Engineer: The target is a RelE/ParE family toxin from a Bacteroidota type II toxin-antitoxin system: MKSGFNIIWSDEAKNNLLCIIDYFETNWNEKGLRNFFEKFEKTLQLISQNPQIFRLTNKRKNVRKCVFSKQTSIYYKFENNKVYLITLFDNRQNPKRLKILKVK

The starting nanobody, numbered sequentially along the chain, is: QVQLVESGGGLVQPGGSLRLSCAASGFNIRVYYLYWVRQAPGKGPEWLSHMASYGDDRKYTDSVKGRFTISRDNAKNTLYLQMNSLKPDDTAVYYCVARLPFMPGEEYWGQGTQVTVSS

The two are predicted to dock like this:
Amino acid sequence: MKSGFNIIWSDEAKNNLLCIIDYFETNWNEKGLRNFFEKFEKTLQLISQNPQIFRLTNKRKNVRKCVFSKQTSIYYKFENNKVYLITLFDNRQNPKRLKILKVK
Amino acid sequence: QVQLVESGGGLVQPGGSLRLSCAASGFNIRVYYLYWVRQAPGKGPEWLSHMASYGDDRKYTDSVKGRFTISRDNAKNTLYLQMNSLKPDDTAVYYCVARLPFMPGEEYWGQGTQVTVSS
Repeated sequence: MKSGFNIIWSDEAKNNLLCIIDYFETNWNEKGLRNFFEKFEKTLQLISQNPQIFRLTNKRKNVRKCVFSKQTSIYYKFENNKVYLITLFDNRQNPKRLKILKVK
Repeated sequence: QVQLVESGGGLVQPGGSLRLSCAASGFNIRVYYLYWVRQAPGKGPEWLSHMASYGDDRKYTDSVKGRFTISRDNAKNTLYLQMNSLKPDDTAVYYCVARLPFMPGEEYWGQGTQVTVSS
């Protein structure tokens, strides 16, 4: 149930998530943010338990792509019982706000 | 580096109140699920309360429900625990914990702050 690959977050993926959260909050869409996280948790659980489930998008770097929604894709690789989250691509996030959002 | 620092502990009489703070640095608490955990002498850790990284979802264990309130201030990057109607059984070291979405994931622990409830 909780066994599976450990999830390792890149700094890029953490920053992507912050920008996605900021998008929902800036647009006053708390229900959308909740729905995002509920689905996101389930998706990460699936990847942790079955990291080979999504297809390779880059064979040389062993990068896999999970199409999470029309707006969001999760890019990851796995080895040695670890899943490495590389990027959370979301066309709604605003990278320019990252400087404002980073911890003081 | 990532750091969590608890403060606000101390000695208080039964029935009293305390407000614990947990200041985070090196990361934005908006990305993390946030928890309060306590450990009394001779007992294992008790996970008291948590907030999801979204909205106002707040969860409490039965032993503190109605007496303790978890909250956060995103602008100050700080988590709080308001503790009312304190009892001797609440005596413990209190820790804040930050976890990225999904277990087993990354988690960070503060150093803890002592709360002592005694006459």

Analyst: All structures and binding effects here are computed predictions, with no assay behind them.

Engineer: What do Y54F in CDR2 and F102P in CDR3 do?

Analyst: Predicted affinity holds about level. Binder Pro102 keeps the target's Ile7, Leu44 and Gln45 but loses Ser48. The neighboring backbone gains hydrogen bonds to target Trp9, Glu41 and Gln45, perhaps offset by binder Tyr33 losing Glu41. Phe54 keeps tyrosine's contacts.

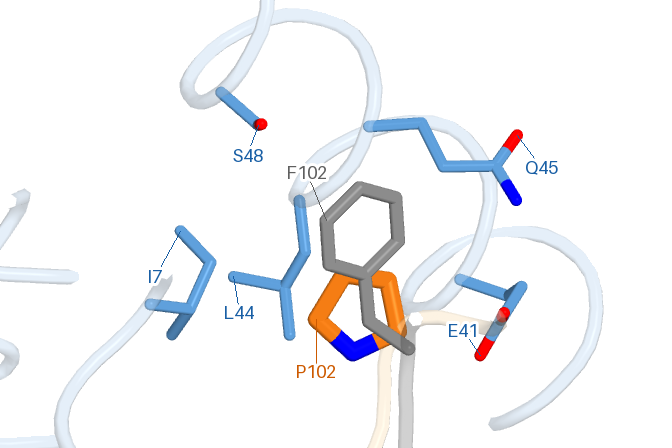
F102P beside Ile7, Leu44 and Gln45, with the old side chain gray, the new one orange and target residues blue. In every panel, a dashed line is a polar contact in that particular model; a bond that most other predictions lack is treated as absent in the text.

Engineer: How about Y32R in CDR1, with Y54W and F102L?

Analyst: Predicted affinity falls sharply, and no reliable pose emerges. Binder Tyr32 only grazes target Lys14, but arginine could bring like charges together. The other swaps alter established hydrophobic contacts, so the cause is unclear.

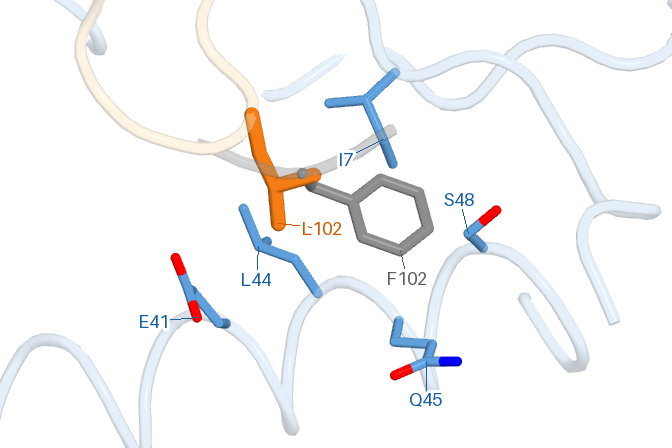
F102L near target Ile7, Leu44 and Gln45.

Engineer: And V31I in CDR1, with F102P and M103L in CDR3?

Analyst: Predicted affinity rises, making this the working design. Binder Ile31, a carbon larger than valine, adds target Lys14 and Ile21 to Leu17 and Leu18. Leu103's backbone hydrogen-bonds to target Glu41 and Gln45, and Pro101's to Trp9, though some contact with Phe37 and Leu17 goes. Those bonds also appear in the earlier Pro102 mutant, so proline may shape the loop, but no swap earns sole credit.

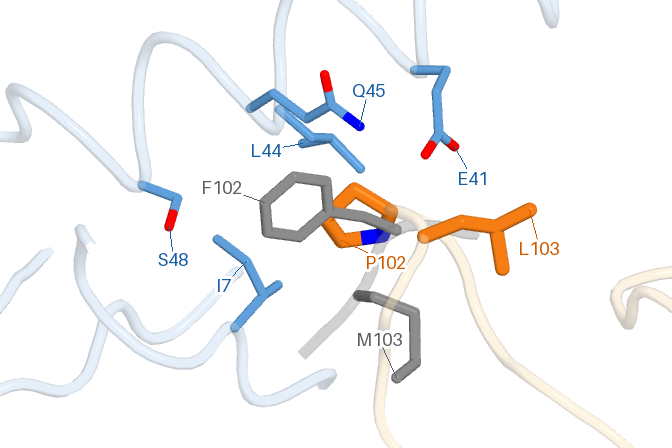
F102P and M103L beside target Ile7, Glu41, Leu44 and Gln45.

Engineer: What happens with Y54I, P101N and L103F?

Analyst: There is a large fall in predicted affinity. Binder Ile54 adds target Ile21, but polar Asn101 loses proline's backbone bond to Trp9, and Phe103 trades its hydrogen bonds for side-chain contact. Pro102 slips off target Ile7 and Leu44, suggesting a displaced CDR3.

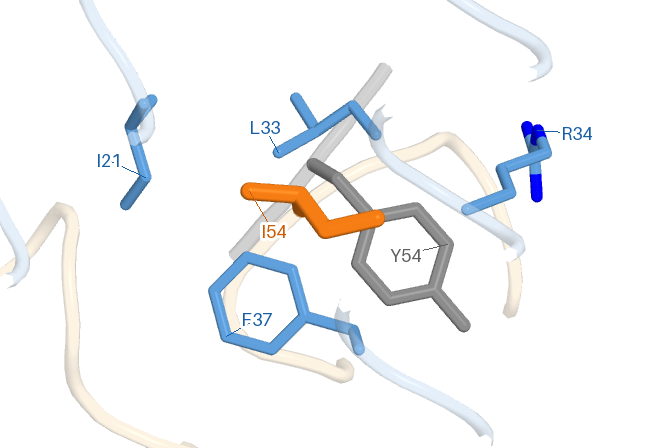
Y54I among target Ile21, Leu33, Arg34 and Phe37.

Engineer: Take Y54F with P101F.

Analyst: Predicted affinity falls. Binder Phe101 spreads across target Trp9, Phe37, Phe40, Glu41 and Leu44, yet its backbone bond to Trp9 disappears, as does binder Tyr33's bond to Glu41. Extra hydrophobic contact apparently cannot replace them.

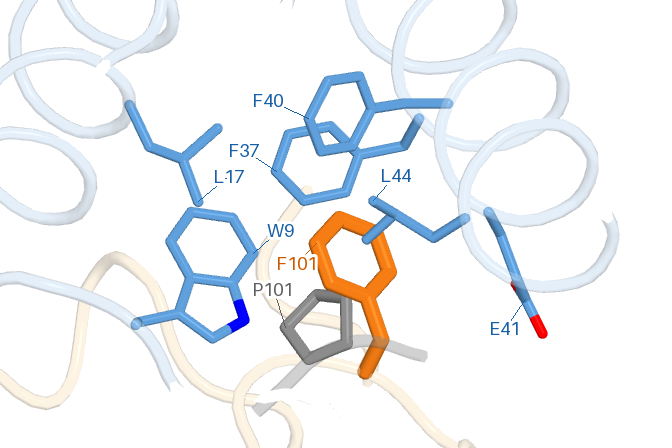
P101F near target Trp9, Phe37, Phe40 and Leu44.

Engineer: What about R30Y in CDR1, with L103Y and E106Q in CDR3?

Analyst: Predicted affinity falls steeply, leaving the placement uncertain. Binder Arg30 forms salt bridges with target Asp22 and Glu25, which neutral tyrosine cannot. Tyr103 could also disturb the backbone bonds, while Glu106 has no lasting contact to lose.

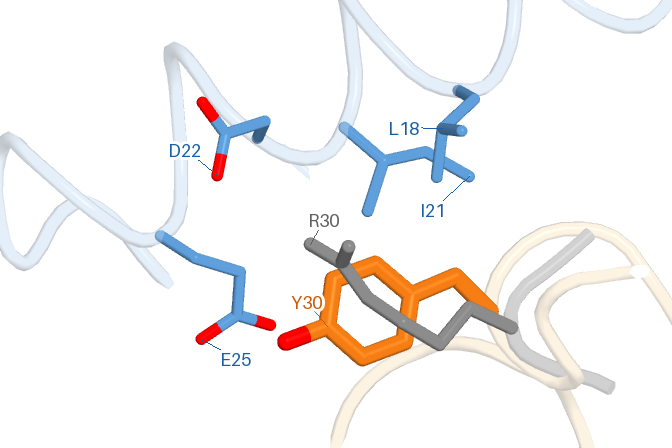
R30Y near target Leu18, Asp22 and Glu25.

Engineer: How does Y32R fare with S53V and G55D in CDR2?

Analyst: This mutant's predicted affinity falls a long way, without a dependable pose. Binder Ser53 lies against target Phe37, where valine may crowd. Gly55 has no regular partner, but its flexibility may serve the turn. Arg32 is again a suspect.

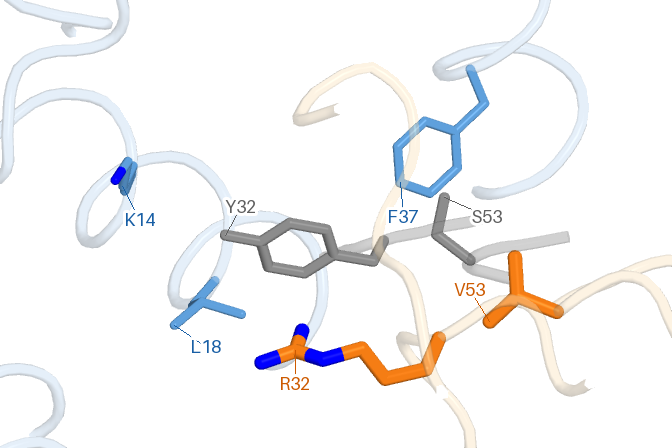
S53V and Y32R near target Lys14, Leu18 and Phe37.

Engineer: Suppose we combine N28Y in CDR1 with P101Y and L103F.

Analyst: Predicted affinity falls heavily. Binder Tyr28 meets target Leu18 just as asparagine does. The rings at 101 and 103 touch the helix around target Glu41, but both positions lose their backbone bonds. Binder Arg30 also loses its salt bridge to Asp22.

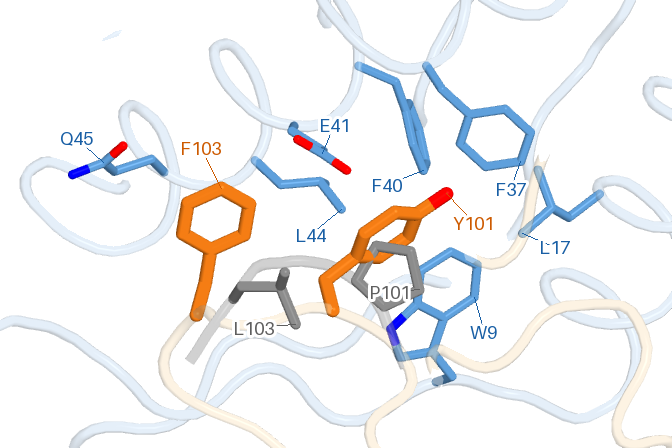
P101Y and L103F near target Phe37, Phe40, Glu41 and Gln45.

Engineer: And N28F with I31L, both in CDR1?

Analyst: The fall in predicted affinity is large. Binder Phe28 gains no partner beyond target Leu18, and Leu31 loses Ile21, so branching may matter. CDR3 also loses backbone bonds to target Trp9 and Gln45, which the local contacts don't explain.

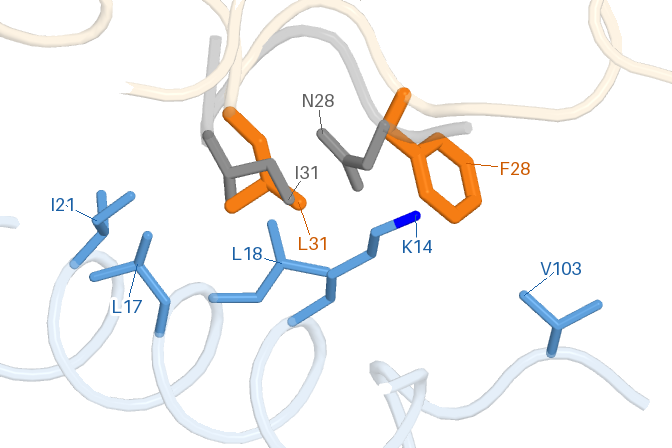
I31L and N28F beside target Lys14, Leu17, Leu18 and Ile21.

Engineer: What comes of R30Q and Y32L?

Analyst: Predicted affinity falls drastically, and the complex has no trustworthy arrangement. Glutamine at binder position 30 lacks the charge that pairs with target Asp22 and Glu25. That fits the Tyr30 mutant, though losing Tyr32, near target Lys14, may contribute.

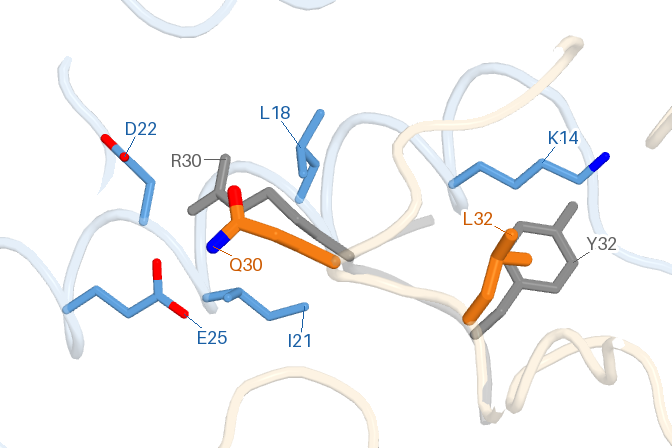
R30Q and Y32L overlaid on the working design's pose, near target Lys14, Asp22 and Glu25.

Engineer: Consider D57E in CDR2, with P101V and P102L.

Analyst: Here predicted affinity falls. Binder Glu57 loses aspartate's faint contact with target Arg34. Val101 and Leu102 shift to target Glu41, where Leu102 makes a backbone bond, abandoning Trp9, Ile7 and Leu44. Proline restricts backbone rotation, so the pair probably holds the loop against that hydrophobic patch.

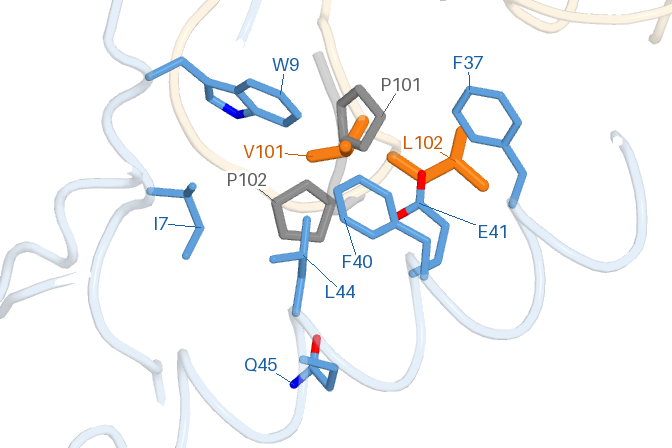
P101V and P102L near target Ile7, Trp9, Glu41 and Leu44.

Engineer: What if Y54F accompanies P102F and L103M?

Analyst: Predicted affinity falls substantially. Binder Phe54 and Phe102 keep their predecessors' partners, but Met103 lacks the backbone bonds to target Glu41 and Gln45. Methionine does make them beside Pro102 in the first mutant, which points toward the missing proline.

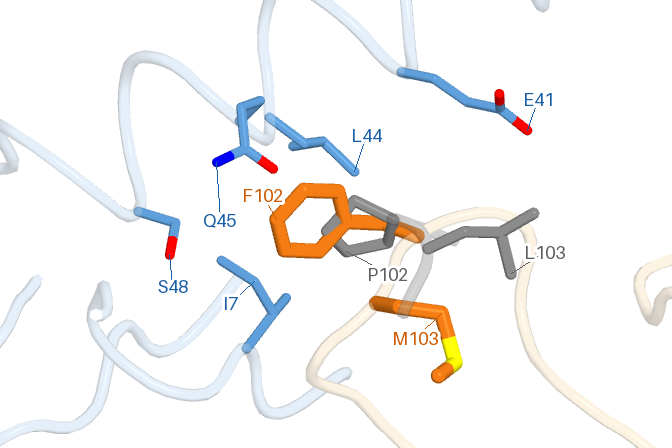
P102F and L103M beside target Ile7, Glu41, Leu44 and Gln45.

Engineer: How do I31H and Y54M do?

Analyst: They bring a steep fall in predicted affinity and no settled pose. Polar histidine may suit target Leu17, Leu18 and Ile21 poorly, and methionine removes the binder's ring against Leu33 and Phe37. Either could be responsible.

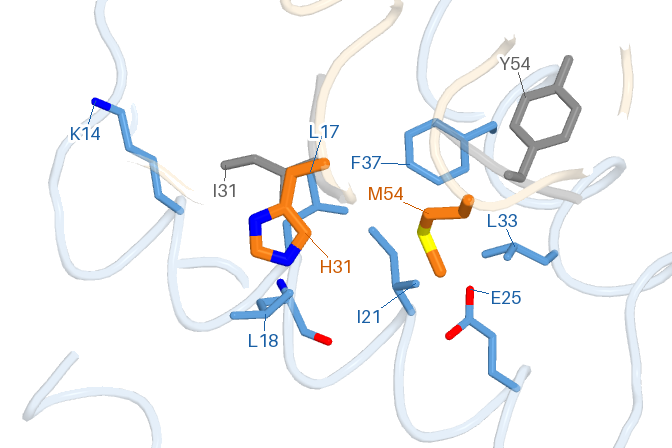
Y54M and I31H overlaid on the working design's pose, near target Leu17, Leu18, Leu33 and Phe37.

Engineer: And G26V in CDR1 with Y54F?

Analyst: Predicted affinity rises, and this becomes the working design. Binder Phe54 keeps target Leu33 and Phe37 while releasing Arg34. Val26, like glycine, makes no lasting contact, but binder Gln1 now hydrogen-bonds to target Lys14, Phe27 rests against that lysine, and Pro101 reaches Phe40. Valine may reposition CDR1, though neither swap is tested alone.

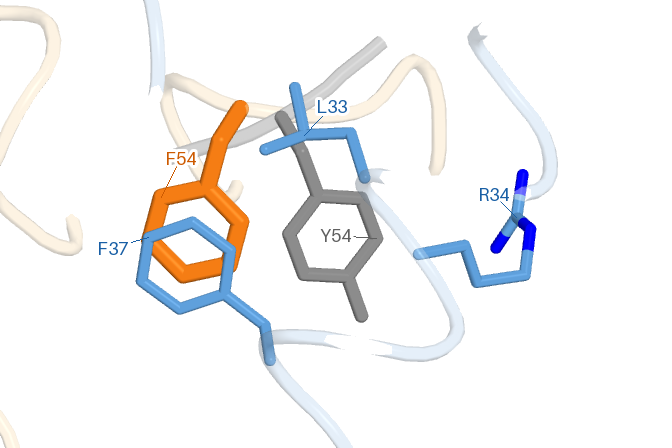
Y54F beside target Leu33, Arg34 and Phe37.

Engineer: What about I31V and P102F, with A52P in CDR2?

Analyst: Predicted affinity falls markedly, and the nanobody docks differently. Binder Val31 leaves target Lys14, Leu17 and Leu18 for Leu33, while Phe102 takes over Pro101's place at Trp9. Position 52 has no steady partner either way, but proline there might bend CDR2.

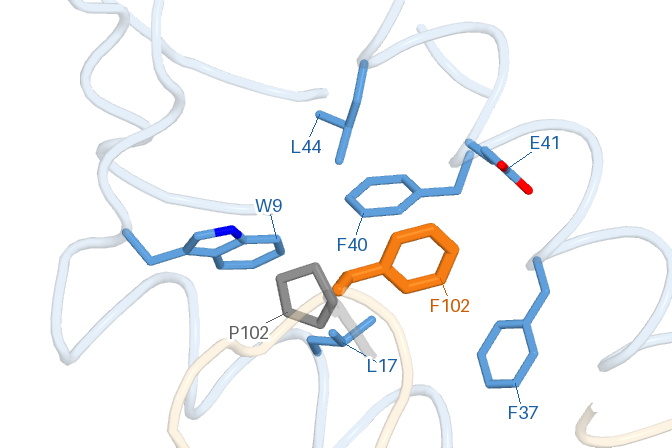
P102F near target Trp9, Phe37 and Phe40, with the old binder overlaid on the new pose.

Engineer: Take L100G, P101I and E106L, all in CDR3.

Analyst: Predicted affinity falls severely, with no credible pose. Binder Leu100 and Pro101 both cover target Trp9. Glycine removes a side chain there, and both replacements probably loosen the loop. Glu106 merely brushes target Ile8.

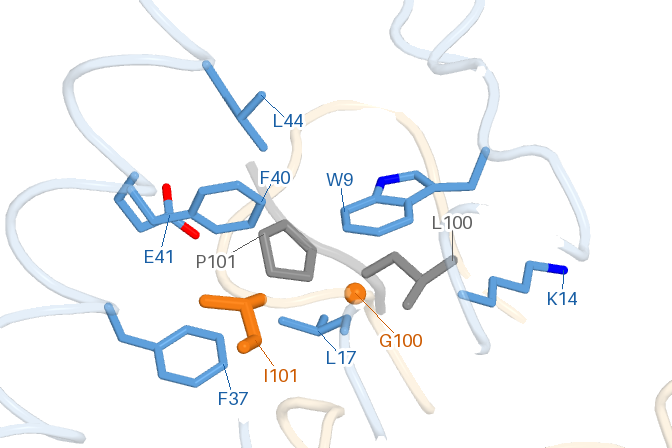
P101I and L100G overlaid on the working design's pose, near target Trp9, Phe37 and Phe40.

Engineer: And L103D, P104V and E106S in the same loop?

Analyst: A large fall in predicted affinity follows. Binder Asp103 keeps the backbone bond to target Glu41 but loses Gln45, and its negative charge may repel that glutamate. Positions 104 and 106 have little contact before or after. Binder Pro102 also leaves Gln45, and Gln1 loses target Lys14.

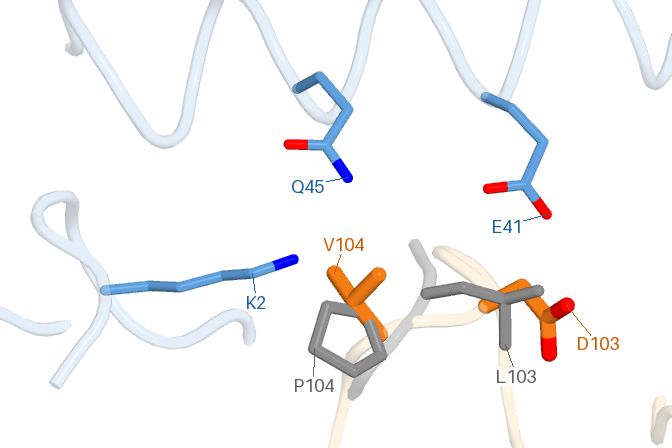
L103D and P104V near target Lys2, Glu41 and Gln45.

Engineer: Which design comes out best overall?

Analyst: The one carrying G26V, V31I, Y54F, F102P and M103L, with a confidently modelled interface and predicted affinity far above the start: QVQLVESGGGLVQPGGSLRLSCAASVFNIRIYYLYWVRQAPGKGPEWLSHMASFGDDRKYTDSVKGRFTISRDNAKNTLYLQMNSLKPDDTAVYYCVARLPPLPGEEYWGQGTQVTVSS

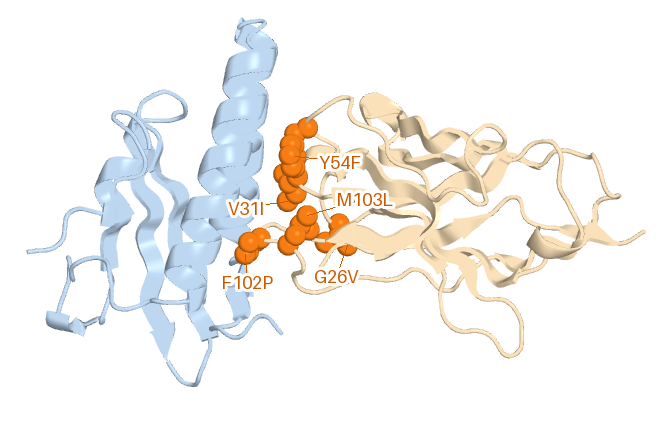
The final complex, target pale blue and binder pale orange, with side chains that differ from the start as orange spheres.

Engineer: So what does this target want from a binder?

Analyst: The predictions favor a compact, stiff CDR3: Leu100 and Pro101 over the target's strand residue Trp9, and Pro102 against Ile7, Leu44 and Gln45. Backbone hydrogen bonds run from binder Pro101 to target Trp9, and from Leu103 to Glu41 and Gln45.

Along the target's helices, they favor branched, hydrophobic Ile31 at Leu17 and Leu18, positive Arg30 facing Asp22 and Glu25, and aromatic Phe54 at Leu33 and Phe37. Binder Tyr33 bonds to target Glu41, Asp57 pairs with Arg34, and Gln1 and Phe27 meet Lys14.

They disfavor replacing the prolines at binder positions 101 and 102, neutralizing Arg30, or putting rings or an acid at 103. Each warning rests on combined swaps, so it is firmer for the pattern than for any single residue.